# A minibinder against a HEPN domain-containing protein

The target is a HEPN domain-containing protein from Candidatus Bathyarchaeota archaeon.

Target sequence: MELIDLASRGWALRYLREARAELRLAKEEPSLSLMFSLEAARKAQACIYHCLGSAQALEMLVLDAVMEHKTPSDKVIRLLMATEQLIHAISGTEDPREAYRLASGAVELAARVVREVLGRGEGER

Starting binder sequence: MESEFEPFLDVILFFIRKGDLELAELILEVFGGSGAEEIKEILKTSSSPEEAIEALRKFFKER

Modelled complex:
């Protein structure tokens, strides 16, 4: 609330929920698992991006939670670059288990970012 | 196996295999968790991605 506007928070949470739904579909629909894994990873990245839409809040929370910690925006940018590399790897693999594992990791990263950025003011009350 | 199993470990190993140890360490710091220092040491002392993977599997199995 205090560190990220309500619209960005809403979009981040929506993307996270959708990413988790895509992972469920990837597990349930083997013939489309590669596609759903890719979509899950893209939505996980979108979730992190919307957390960045509140740059002031992100700087404070990431600095406190991750490191002490010269350039929090640099680490967040690196994290977004990491998710882009994961998306690229998922799109390039023909192994649905590898795609699912990498996509699951991307979604977990997004969930952790959401907890660090959004959870301080809301989930505790 | 648990780690084949833990999604964040697969992401860390992906970047280890690419040789991007800084990014692997960043992701490790984001996930946090107990043992981050030990995992970092494993990354530094392993001579190949396969050794790192095996050491990490052992580390997480013991937890």
């Amino acid at each position: 609330m205090e560190l990220i506007d309500l619209a960005s928070r809403g979009w981040a949470l929506r993307y996270l929920r959708e990413a988790r739904a895509e992972l469920r579909l990837a597990k349930e629909e083997p013939s489309l698992s590669l596609m759903f894994s890719l979509e899950a990873a893209r939505k996980a990245q979108a979730c992190i991006y919307h957390c960045l839409g509140s740059a002031q809040a992100l700087e404070m929370l990431v600095l406190d939670a991750v490191m002490e910690h010269k350039t929090p925006s640099d680490k967040v940018i690196r994290l977004l670059m990491a998710t882009e590399q994961l998306i690229h790897a998922i799109s390039g693999t023909e192994d649905p288990r590898e795609a699912y594992r990498l996509a699951s990791g991307a979604v977990e990263l997004a969930a952790r970012v959401v907890r660090e950025v959004l959870g301080r003011g809301e989930g505790e009350r | 196996m648990e780690s084949e199993f833990e999604p964040f470990l697969d992401v860390i190993l992906f970047f280890i295999r690419k040789g991007d140890l800084e990014l692997a360490e960043l992701i490790l710091e984001v996930f946090g968790g107990s043992g981050a220092e030990e995992i970092k040491e494993i990354l530094k002392t392993s001579s190949s991605p396969e050794e790192a993977i095996e050491a990490l599997r052992k580390f997480f199995k013991e937890r």

All structures and binding changes described here are computed predictions, and none has been checked by experiment.

## Val30→Ala

Predicted binding is reduced, and the starting design remains the baseline. Val30, in the binder's second helix, rests against the target's Leu109, whereas the alanine mutant cannot be placed reliably on the target. Removing two methyl groups probably leaves too little side chain to cover this hydrophobic spot.

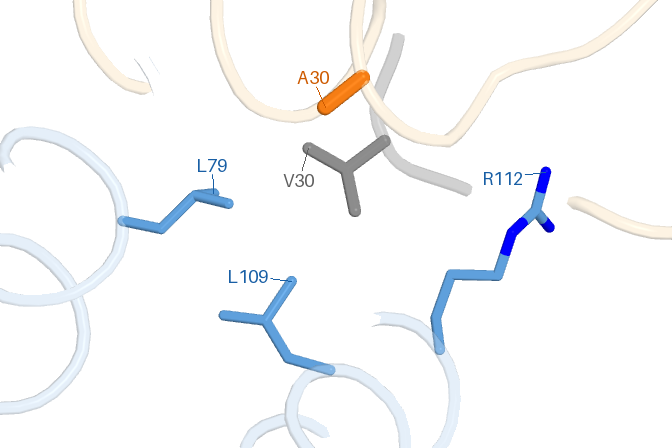
Val30→Ala near target Leu79, Leu109 and Arg112, with the old side chain gray, the new one orange and target residues blue. Each close-up shows one of several predicted models, with close polar atoms joined by dashes; the description keeps to bonds found in a majority of the models.

## Glu29→Val/Phe31→Trp

This mutant underperforms in silico and is dropped. In the baseline's second helix, Glu29 grazes target Lys75, while Phe31 lies against target Leu109 and Arg112 and forms a backbone hydrogen bond with the latter. Removing the charge and enlarging the ring together leaves the binding geometry uncertain, so neither substitution can be singled out.

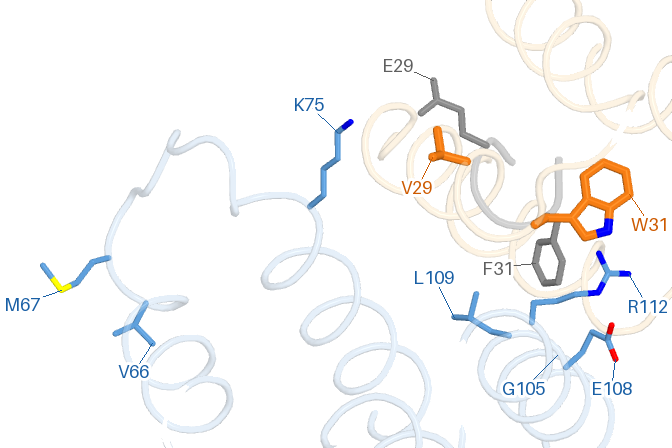
Glu29→Val/Phe31→Trp, with target residues including Lys75, Leu109 and Arg112.

## Val11→Ala/Glu29→Gln/Val30→Ile

Predicted affinity is lower, and the baseline stands. Val11, in the binder's first helix, normally meets target Leu86 and Gly105, while Glu29 and Val30 face target Lys75 and Leu109, respectively. The mutant yields no dependable model of the complex. Alanine may underfill the space at position 11, although the other substitutions could also contribute.

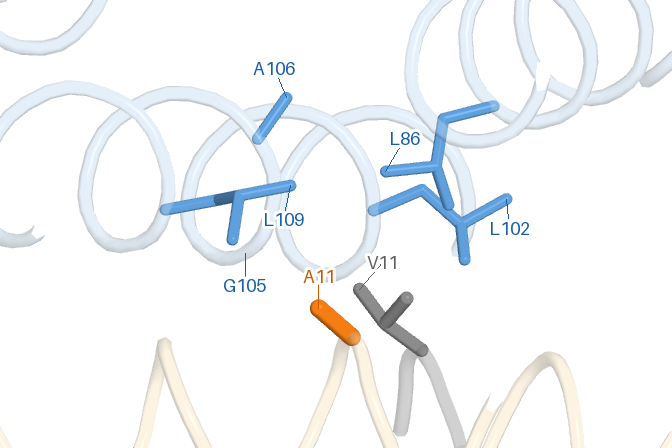
Val11→Ala beside target Leu86, Gly105 and Leu109.

## Asp10→Ser/Phe31→Trp

Predicted binding is improved, and this mutant becomes the baseline. Ser10 sits against target Arg101 as aspartate did. Trp31 retains the backbone hydrogen bond to target Arg112 but gives up phenylalanine's packing contacts. Other binder residues gain partners on the target: Glu4 forms a salt bridge with Arg112, Ile27 reaches Leu109, and Val30 meets Arg112.

The benefit may therefore come from a resettling of the interface. Tryptophan fared differently alongside Val29, so its effect cannot be separated from the accompanying substitution.

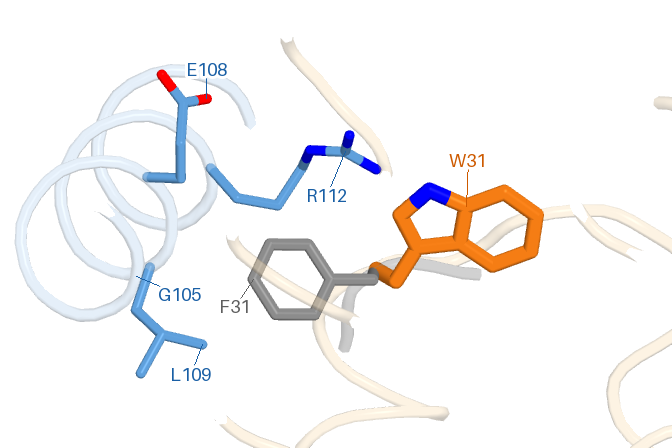
Phe31→Trp near target Glu108, Leu109 and Arg112.

## Phe15→Met/Glu29→Asp

Predicted affinity falls sharply, and the mutant is discarded. In the baseline, Phe15 of the first helix covers target Ala82, Gln85 and Leu86, and Glu29 now forms a salt bridge with target Lys75. The mutant has no reliably modelled position on the target. Flexible methionine may be a poor replacement for a broad, rigid ring, though the shortened acid is not tested separately.

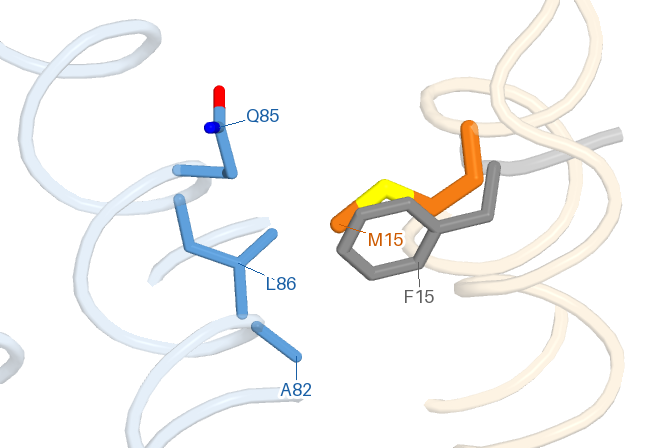
Phe15→Met beside target Ala82, Gln85 and Leu86.

## Ser3→Pro/Phe14→Tyr/Glu22→Asp

Predicted binding is essentially unchanged, so the baseline is kept. Tyr14 covers the same target residues as phenylalanine, Leu86, Ala89 and Leu102, suggesting room for the added hydroxyl. Asp22 loses the backbone hydrogen bond that Glu22 made with target Arg78, at no evident net cost. Binder position 3, in a loop, has no lasting contact in either form.

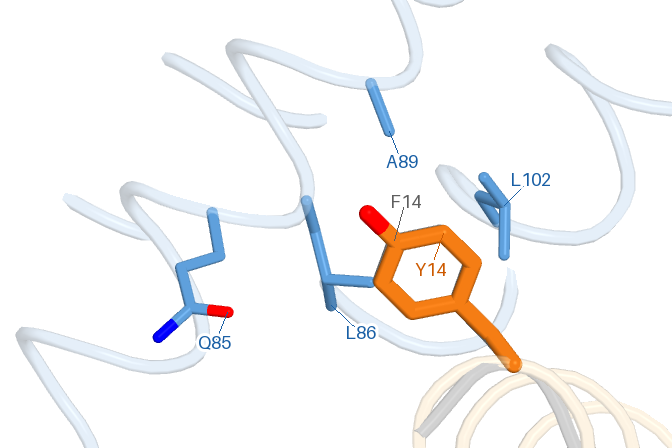
Phe14→Tyr among target Gln85, Leu86, Ala89 and Leu102.

## Pro7→Lys/Val11→Ile/Glu50→Lys

The triple mutant outperforms the baseline in silico and replaces it. Lys7 preserves proline's contacts with target Ser104 and Glu108 and adds a salt bridge to that glutamate, which binder Glu4 now also touches. Ile11, one carbon larger than valine, keeps target Leu86 and Gly105 and extends to Leu102. Position 50, in the binder's fourth helix, stays out of contact. Charge pairing and fuller hydrophobic packing are both plausible contributors.

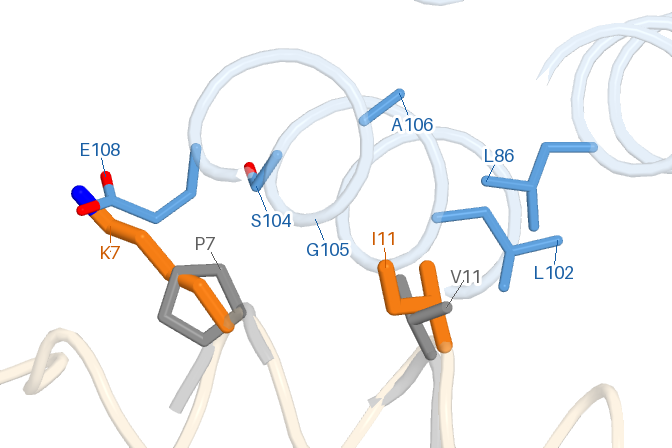
Pro7→Lys/Val11→Ile, with target residues including Leu86, Leu102, Ser104 and Glu108.

## Phe5→Met/Ile12→Val/Asp20→Asn

Predicted affinity stays about level, and these substitutions are not retained. Positions 5 and 12 belong to the binder's first helix but have no persistent target contact before or after. Loop residue 20 only brushes target Gln85, whether as an acid or an amide.

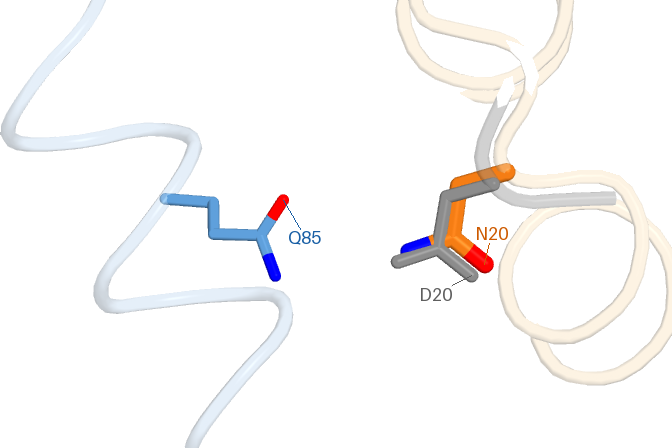
Asp20→Asn near target Gln85.

## Phe5→Met/Leu23→Asn/Glu29→Asp

Predicted affinity is higher, making this the new baseline. Locally, contacts are lost: Leu23 lay against target Arg78 and Ala82, whereas Asn23 only skims Ala82 and Gln85, and Asp29 gives up the salt bridge to target Lys75. Met5 remains out of contact. On the binder's first helix, however, Ser10 gains a hydrogen bond to the backbone of target Arg101, and Ile11 reaches target Leu109.

Looser contact along the second helix may let the first seat better. The acceptance of Asp29 here also points to Phe15→Met as the likelier cause of the earlier sharp drop.

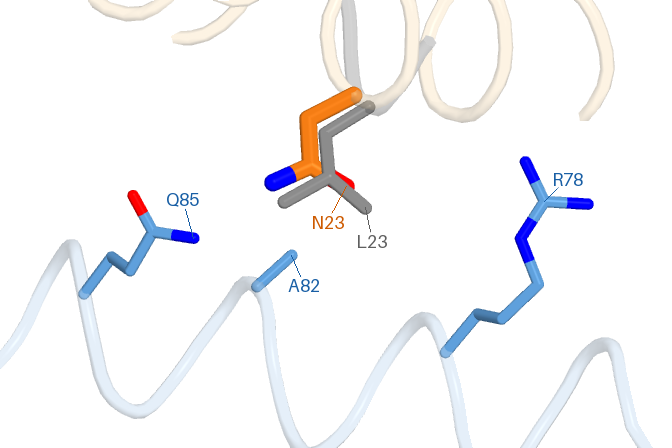
Leu23→Asn near target Arg78, Ala82 and Gln85.

## Phe14→Leu/Arg17→Met

Predicted binding is reduced, and the baseline holds. Leu14 still touches target Leu86, Ala89 and Leu102, and binder position 17 engages the target in neither form. Yet binder Ile11 loses target Leu102 and Leu109, and the salt bridge from binder Lys7 to target Glu108 disappears. An aromatic ring at 14 may set the helix in a position that leucine cannot maintain, although Met17 could play a part.

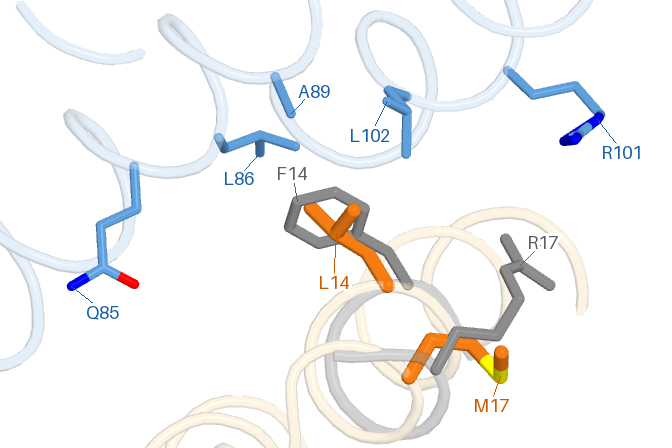
Phe14→Leu/Arg17→Met, with target residues including Leu86, Ala89, Arg101 and Leu102.

## Arg63→Gln

Predicted binding is about the same, and arginine stays. Neither side chain at the binder's C-terminus makes steady contact with the target, so removing the charge has little to disturb.

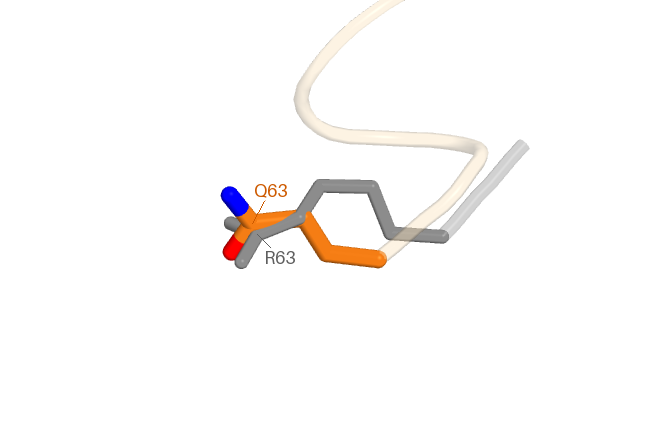
Arg63→Gln, with no target residue close enough to be drawn.

## Phe14→Tyr

On its own, this substitution leaves predicted affinity essentially unchanged and is not adopted. Both rings lie against target Leu86, Ala89 and Leu102. Their shared aromatic surface appears to be what matters, with the hydroxyl adding no evident benefit.

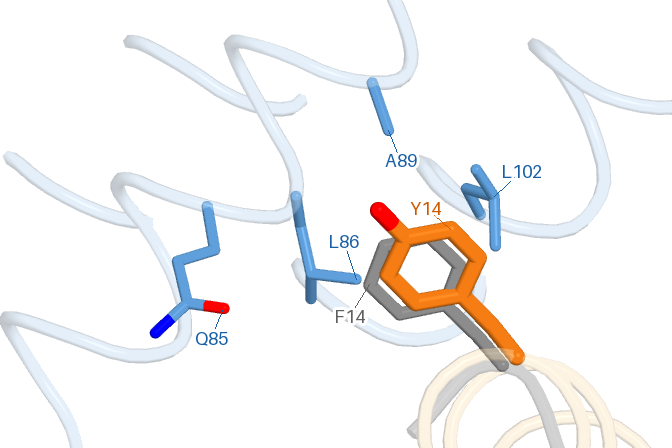
Phe14→Tyr against target Leu86, Ala89 and Leu102.

## Phe8→Ile/Phe14→Tyr/Trp31→Ala

This combination underperforms in silico and is set aside. Phe8, in the binder's first helix, spans target Glu108, Leu109 and Arg112, but isoleucine misses Arg112. Ala31 touches that arginine without the former backbone hydrogen bond. Three further binder contacts vanish: the Lys7 salt bridge, Ile27 with target Leu109, and Val30 with target Arg112. Since Tyr14 keeps its contacts and is neutral alone, shrinking the side chains at 8 and 31 is the likelier cause.

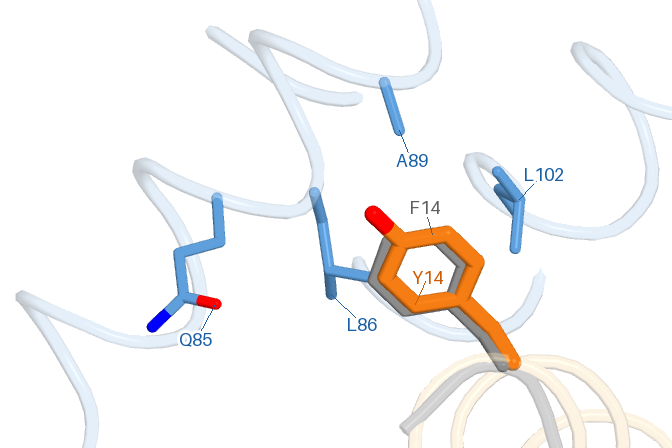
Phe14→Tyr beside target Gln85, Leu86, Ala89 and Leu102.

## Gly35→Thr

Predicted binding is improved, and Thr35 enters the baseline. This position in the binder's third helix has no steady target contact as either residue, so the contacts do not explain the gain. Replacing a flexible glycine might restrain the binder's own backbone.

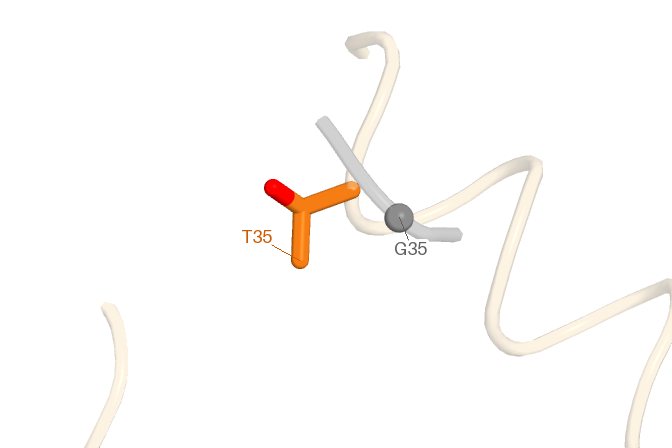
Gly35→Thr, with no target residue near enough to be shown.

## Phe8→Ile/Trp31→Ala/Phe59→Tyr

Predicted affinity is lower, and the Thr35 baseline is retained. Ile8 touches only target Glu108, losing Leu109 and Arg112. Binder Lys7 again loses its salt bridge, and Val30 its contact with target Arg112. Ala31 preserves the backbone hydrogen bond this time, while position 59, in the binder's fourth helix, remains out of contact. That bond is apparently not enough when both aromatic side chains are removed.

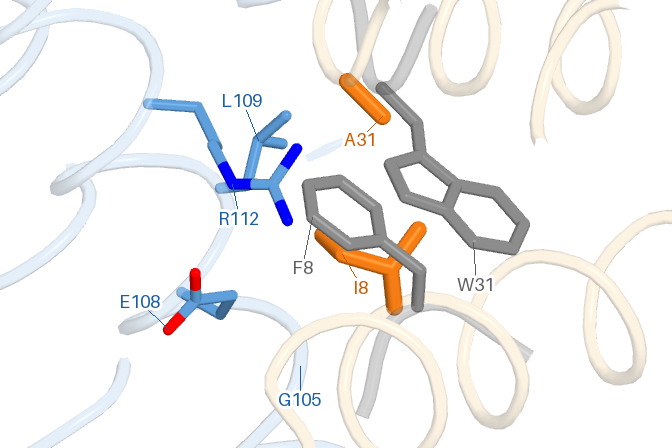
Phe8→Ile/Trp31→Ala near target Gly105, Glu108, Leu109 and Arg112.

## Phe14→Tyr

With Thr35 in place, tyrosine leaves predicted binding virtually unchanged, and Phe14 is kept. The ring still covers target Leu86, Ala89 and Leu102, supporting the view that this site accepts either aromatic residue.

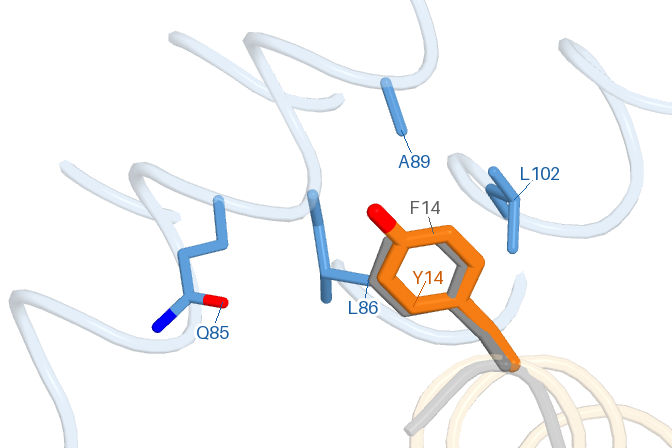
Phe14→Tyr alongside target Gln85, Leu86, Ala89 and Leu102.

## Ile53→Glu

The mutant underperforms in silico, so isoleucine remains. Position 53, in the binder's fourth helix, has no lasting target contact before or after, leaving the result unexplained by the interface. A charge in place of a hydrophobic side chain may unsettle the binder's own packing.

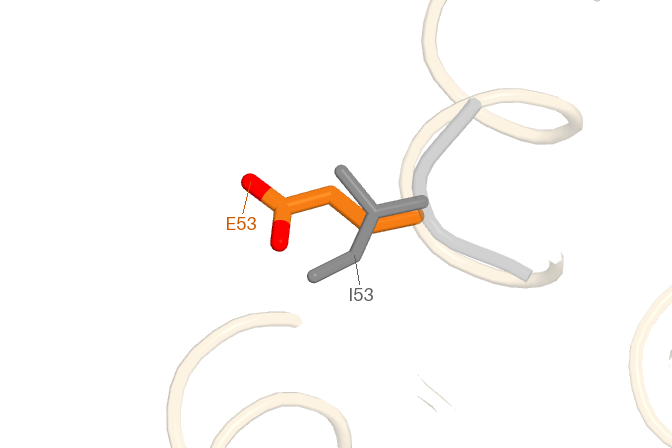
Ile53→Glu, with no target residue close enough to appear.

## The resulting design and what the target favors

The best design is the baseline established by Gly35→Thr. It carries Phe5→Met/Pro7→Lys/Asp10→Ser/Val11→Ile/Leu23→Asn/Glu29→Asp/Phe31→Trp/Gly35→Thr/Glu50→Lys. Its predicted binding is far better than that of the starting design, and its interface is modelled with confidence.

Final binder sequence: MESEMEKFLSIILFFIRKGDLENAELILDVWGGSTAEEIKEILKTSSSPKEAIEALRKFFKER

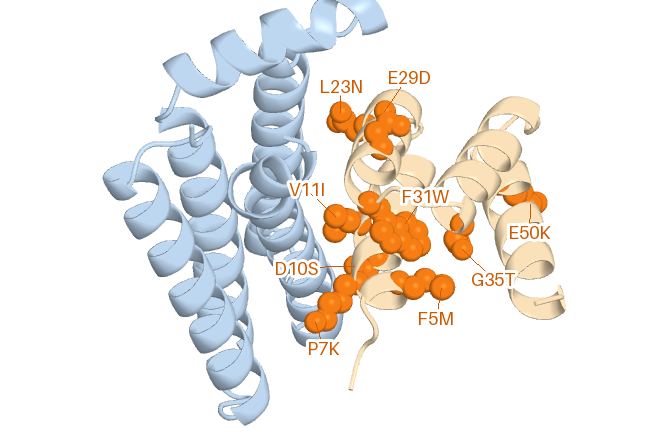
The final complex, with the target pale blue, the binder pale orange and side chains that differ from the start as orange spheres.

The predictions favor broad hydrophobic coverage of the target's helical surface, chiefly by the binder's first helix. Position 14 suits phenylalanine or tyrosine over target Leu86, Ala89 and Leu102, and position 15 suits phenylalanine over Ala82, Gln85 and Leu86. Ile11 reaches target Leu86, Leu102, Gly105 and Leu109, while Phe8 covers Glu108, Leu109 and Arg112. From the second helix, Leu26, Ile27 and Val30 supply aliphatic packing around target Leu79 and Leu109, and Trp31 forms a backbone hydrogen bond with target Arg112.

Around this core, the models favor complementary polar groups. Binder Lys7 pairs with target Glu108, and binder Glu4 with target Arg112, despite also lying near the like-charged Glu108. Binder Lys18 hydrogen-bonds to target Gln85, and the small Ser10 fits against target Arg101. A leucine at binder position 23 and a salt bridge to target Lys75 appear dispensable.

The predictions argue against alanine at binder position 30 and, from combined substitutions only, against alanine at 11, leucine at 14, methionine at 15, or shrinking 8 and 31 together. Away from the interface, they favor threonine over glycine at 35 and keeping hydrophobic isoleucine rather than glutamate at 53.